# Mutating a minibinder against a DUF6194 domain-containing protein

The target was a DUF6194 domain-containing protein from Actinomycetota.

Target sequence: MHADEVKRYICDTFAGVSPVQSAGDTFFVYDPHDDLPAERMFPFAALLTSDSHDSASDLARRGSFRLDIGLMEATYRSRFGDATSEVDHTARDVLMPHPVHASRSWACVVDPAGLDGIAPLLAEAHELAARKHANRRAATS

Starting binder sequence: MKKSNSLKVFDAFSEKVKSRGYLKNKELKELLEKLREYIQKENASFLIPAIQKMINGTEEEVLKFLKGIDEEFID

All structures and binding outcomes described here were computed predictions, not measurements.

## I48→A

The mutation I48→A, in the binder's third helix, was predicted to weaken binding greatly. Isoleucine had rested against F27 on a target strand, whereas alanine only grazed target S22 and H53. Binder P49 also lost target V29 and M41, and binder Q52 lost its hydrogen bond to S22, suggesting that the branched side chain helped seat the helix. A new hydrogen bond from binder S6 to target H53 did not compensate, and the starting design remained the baseline.

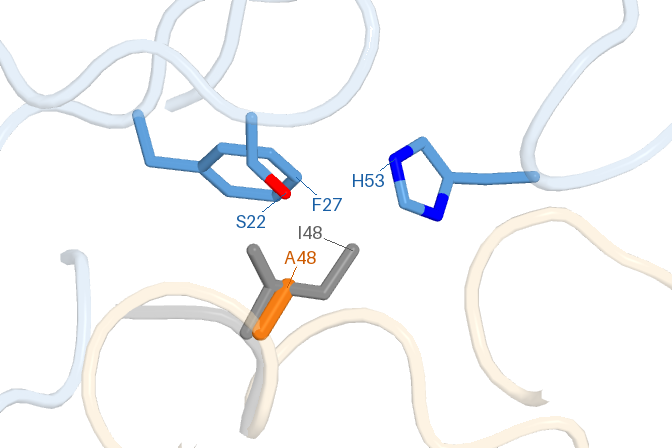
I48→A beside target S22, F27 and H53, with the old side chain in gray, the new one in orange and target residues in blue. Dashes in these pictures mark polar contacts in a single prediction; the description keeps to bonds found in a majority of the models.

## K3→Q + A44→I + F46→R

Predicted affinity fell steeply with K3→Q + A44→I + F46→R. The binder's loop residues K3 and A44 had made little contact, but F46 in helix 3 had nestled against target P43, H101 and R104. The mutant could not be placed reliably and was dropped. Putting a positive charge beside R104 was a plausible cause, though it was not tested alone.

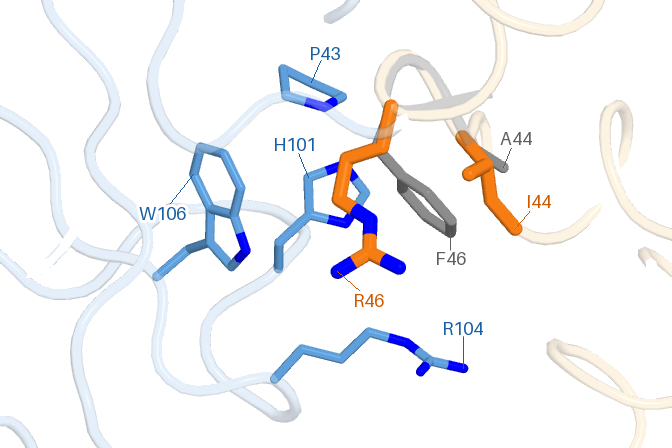
F46→R and A44→I with target P43, H101, R104 and W106.

## M54→A

In helix 3, M54→A was predicted to stabilize the complex. Methionine had pressed against A38 in a target loop, which alanine scarcely reached. Binder A50 now lay against target M41 and formed a backbone-to-backbone hydrogen bond with it, and binder K64 met target E39, although binder K53 lost target P37. Removing bulk may have let the loop settle closer to the helix. This mutant became the baseline.

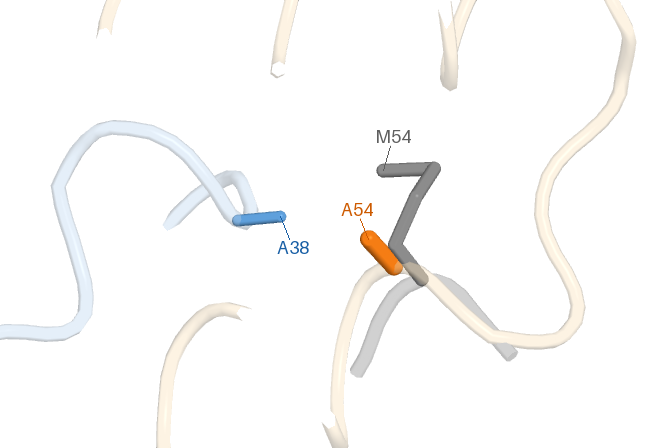
M54→A opposite target A38.

## P49→L + A50→L + Q52→T

The helix 3 combination P49→L + A50→L + Q52→T was predicted to be severely damaging. Binder P49 had occupied a nonpolar patch formed by target V20, F27, V29, M41 and P43. Next to it, A50 had sat against target M41 and F42, while Q52 had hydrogen-bonded to target S22 and the backbone of Q21. No dependable binding mode emerged, perhaps because the leucines crowded a close fit, and the mutations were discarded.

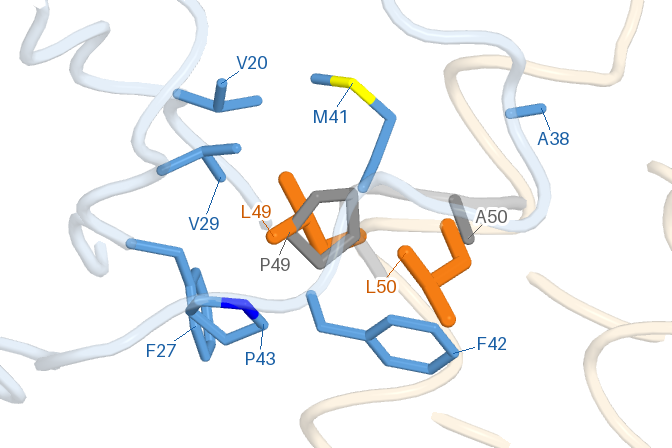
P49→L and A50→L among target V20, F27, V29, M41, F42 and P43.

## I48→Q

I48→Q was expected to hurt binding and was not kept. Glutamine preserved the contact with target F27, lay against target S22 and H53, and added hydrogen bonds to them. Polar groups must shed water to form such bonds, which may have cancelled the gain. Together with the alanine result, this suggested that the position needed both bulk and nonpolar character.

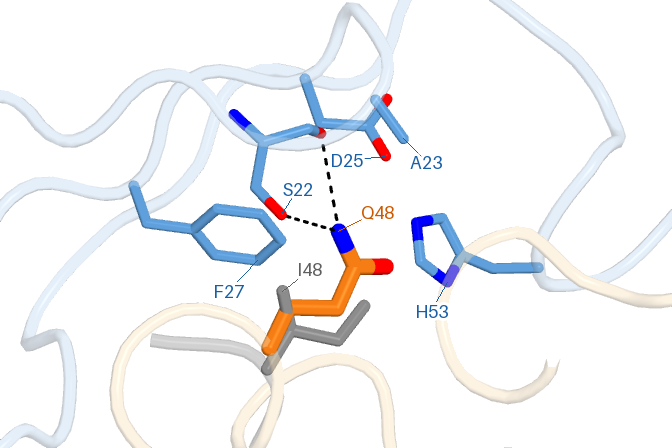
I48→Q with target S22, A23, D25, F27 and H53.

## K64→N

K64→N, in helix 4, was predicted to be tolerated, leaving affinity about the same. Lysine had formed a salt bridge with target E39, whereas asparagine only brushed that residue, and binder F65 lost its contact with E39 as well. The ion pair apparently contributed little, as is common where water competes for the charges. The baseline kept K64.

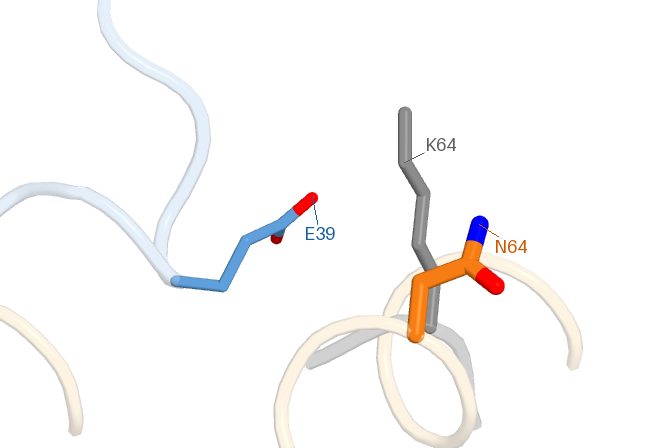
K64→N next to target E39.

## F73→R

Further along helix 4, F73→R was predicted to destabilize the complex markedly. The phenyl ring had leaned on target F42 and R104, but arginine found no lasting contact. It probably offered F42 a poorer nonpolar surface and may have been repelled by R104. F73 stayed.

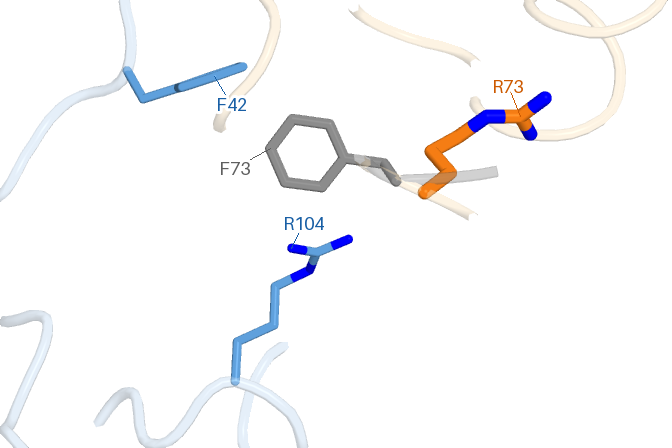
F73→R with target F42 and R104.

## F46→L

With F46→L, predicted affinity fell. Leucine held on to target H101 and reached W106, but gave up the ring's contacts with target P43 and R104. Binder S45 gained a hydrogen bond to H101, while the backbone of binder N43 lost its own. A flat aromatic face seemed to suit these proline, histidine and arginine neighbors better than a branched chain did, and the baseline was unchanged.

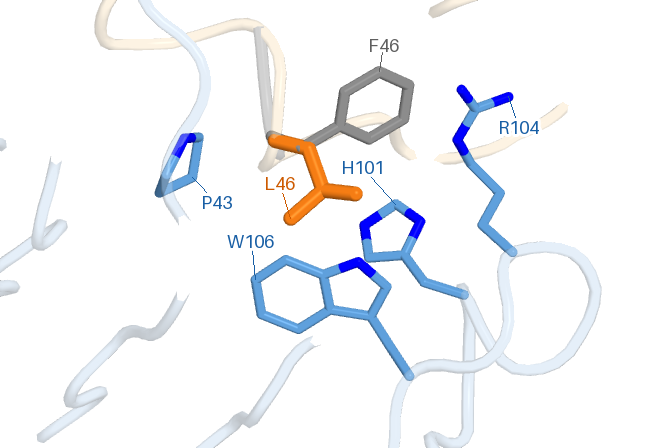
F46→L amid target P43, H101, R104 and W106.

## N5→A

N5→A, in helix 1, was predicted to strengthen binding. Alanine gave up a hydrogen bond to target S22, yet retained the backbone-to-backbone hydrogen bond with target S52 and the close fit against S52 and H53. The contacts did not explain the gain, although alanine's greater preference for helices may have contributed. The mutation joined M54→A in the baseline.

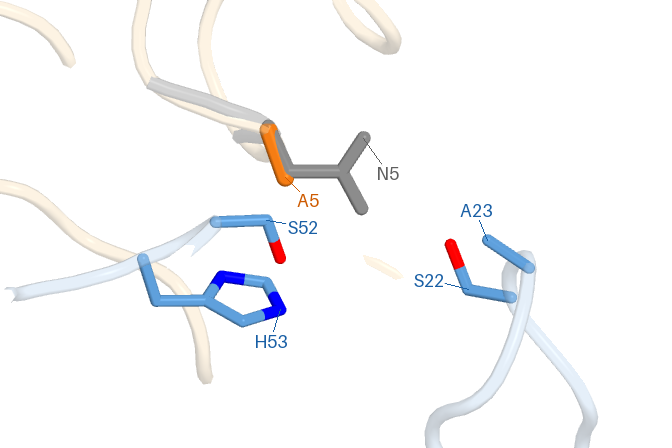
N5→A near target S22, A23, S52 and H53.

## N43→R + P49→D + F73→L

The mutant N43→R + P49→D + F73→L was expected to hurt binding badly. In the baseline, the binder's loop residue N43 had touched target V100 and hydrogen-bonded to target H101 and the H53 backbone. Binder P49 had covered target V20, F27 and V29, and binder F73 had met target F42 and R104. The mutant gave no trustworthy complex and was set aside. Burying aspartate against a nonpolar patch was likely costly, but any of the mutations could have contributed.

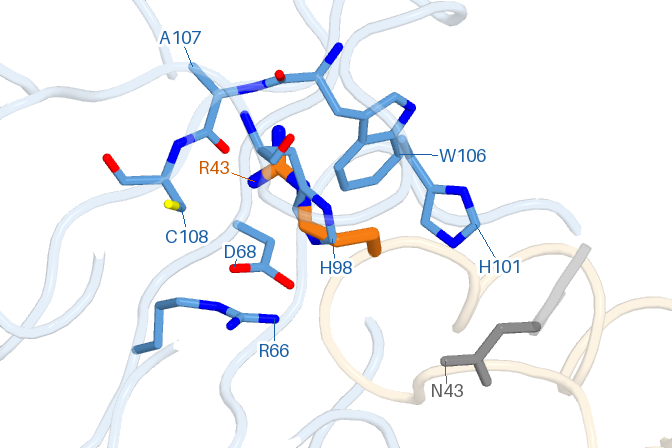
N43→R, overlaid on the baseline pose, with target R66, D68, H98, H101 and W106.

## Q52→E

Q52→E lowered predicted affinity sharply and was rejected. Glutamate kept a hydrogen bond to target S22 but lost the one to the backbone of target Q21. Although similar to glutamine in shape, its charged side chain cannot donate a hydrogen bond. The penalty could have reflected the cost of holding a poorly compensated negative charge against the target strand, more than the missing bond itself.

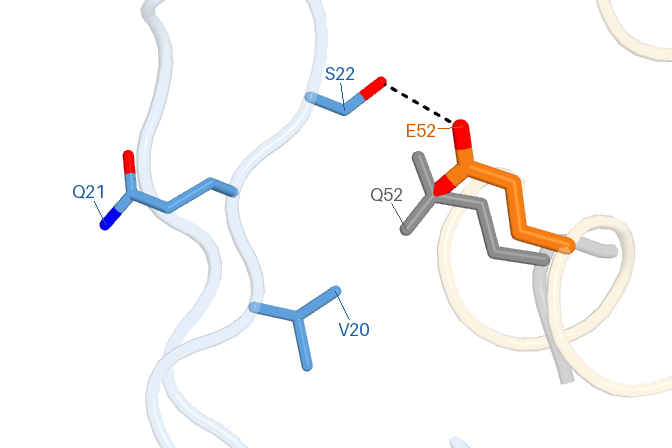
Q52→E alongside target V20, Q21 and S22.

## A50→W + F65→H + F73→W

Together, A50→W + F65→H + F73→W were predicted to be highly damaging. All lay along the same target loop, with binder A50 against M41 and F42, binder F65 against A38 and E39, and binder F73 against F42. The mutant's position on the target was left uncertain. Tryptophan may have been too large for the close backbone approach at position 50, though the effects were not separated. None was carried forward.

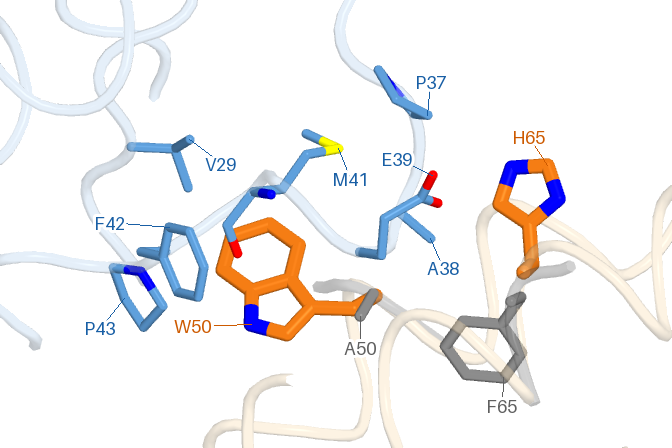
A50→W and F65→H with target A38, E39, M41, F42 and P43.

## S4→T + F46→Y + Q52→L

Predicted affinity rose with S4→T + F46→Y + Q52→L, and this mutant became the baseline. Threonine, in the binder's opening loop, stayed at the fringe of target S52 and H53, as serine had. Tyrosine preserved the aromatic contacts with target P43, H101 and R104. Leucine surrendered glutamine's hydrogen bonds and only skimmed target V20, Q21 and S22, so those bonds were dispensable in this setting. The contacts offered no clear reason for the rise, and no single mutation could be credited.

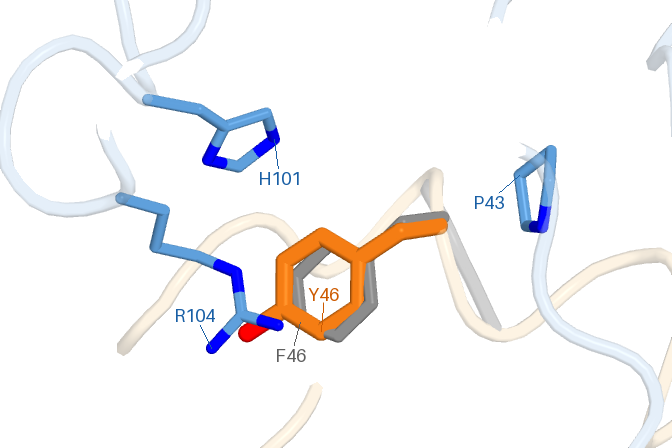
F46→Y against target P43, H101 and R104.

## P49→K

P49→K was predicted to weaken binding drastically. Proline had fitted against target V20, F27, V29, M41 and P43, and with lysine no credible arrangement of the complex was found. This single mutation supported the inference that the nonpolar patch favored a compact, uncharged partner. Proline was retained.

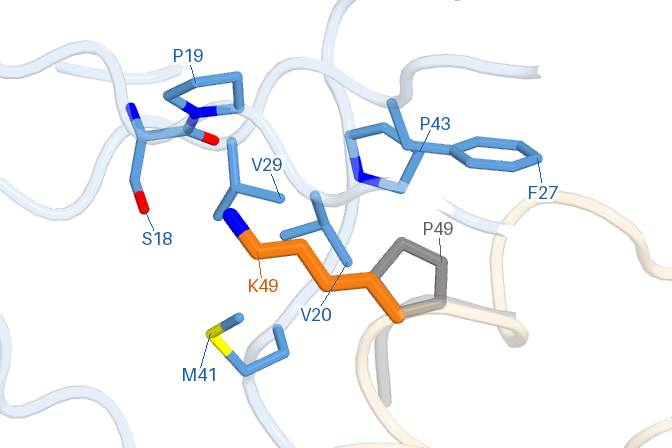
P49→K, superimposed on the baseline pose, with target V20, F27, V29, M41 and P43.

## Y46→W + A50→E + F65→W

The combination Y46→W + A50→E + F65→W was predicted to destabilize the complex severely. Binder Y46 had engaged target P43, H101 and R104, while binder A50 and F65 had lined the target loop from A38 to F42. No reliable new contacts could be assigned. Glutamate may have brought size and charge into the tight space beside M41, or the larger rings may not have fitted. The baseline stood.

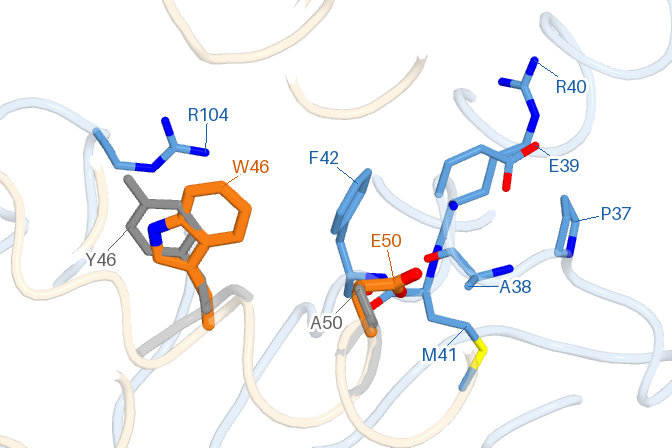
Y46→W and A50→E, laid onto the baseline pose, with target A38, E39, M41, F42 and R104.

## A5→S + Y38→E + A44→G

A5→S + Y38→E + A44→G caused a large fall in predicted affinity and was not adopted. Serine kept the backbone bond to target S52 and added another hydrogen bond there, but lost target H53. Binder positions 38, in helix 2, and 44 lost their faint contacts with target R104 and H101, respectively.

Elsewhere, binder S45 lost its hydrogen bond to target H101, P49 parted from target P43, and A50 from target F42. Binder N43 and Y46 gained contact with target H53 and F42, respectively. These scattered changes suggested a shift in the seating of helix 3, possibly through a looser preceding loop, but the cause was not isolated.

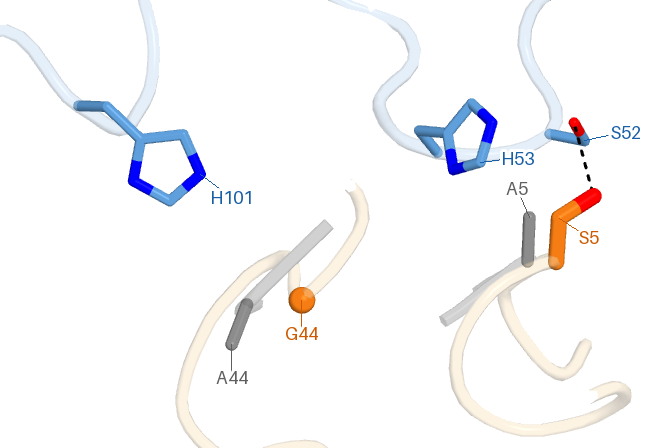
A5→S and A44→G with target S52, H53 and H101.

## The final design and the target's preferences

The best design carried S4→T + N5→A + F46→Y + Q52→L + M54→A. Its predicted affinity was far above that of the starting binder, and its interface was modelled with confidence.

Final binder sequence: MKKTASLKVFDAFSEKVKSRGYLKNKELKELLEKLREYIQKENASYLIPAILKAINGTEEEVLKFLKGIDEEFID

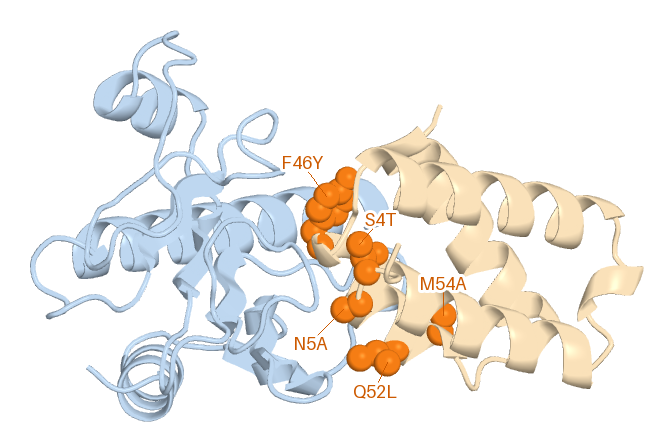
The final complex, with the target in pale blue, the binder in pale orange and the side chains that differ from the start as orange spheres.

The predictions favored a binder whose third helix presented a closely fitting, mostly nonpolar face. This meant phenylalanine or tyrosine at 46 against target P43, H101 and R104, isoleucine at 48 against target F27, and proline at 49 on the patch around target V20, F27 and V29. Alanines at 50 and 54 suited the target loop bearing A38 and M41, although position 50 was varied only alongside other mutations. On the flanks, phenylalanine at 73 was favored against target F42 and R104, and alanine at 5 sufficed for the backbone bond to target S52.

The predictions disfavored lysine at 49, glutamate at 52 and arginine at 73, as well as a small or polar residue at 48 and loss of the ring at 46. Added side-chain hydrogen bonds did not guarantee higher predicted affinity, and the salt bridge from binder K64 appeared optional. Shape and nonpolar fit seemed to matter more.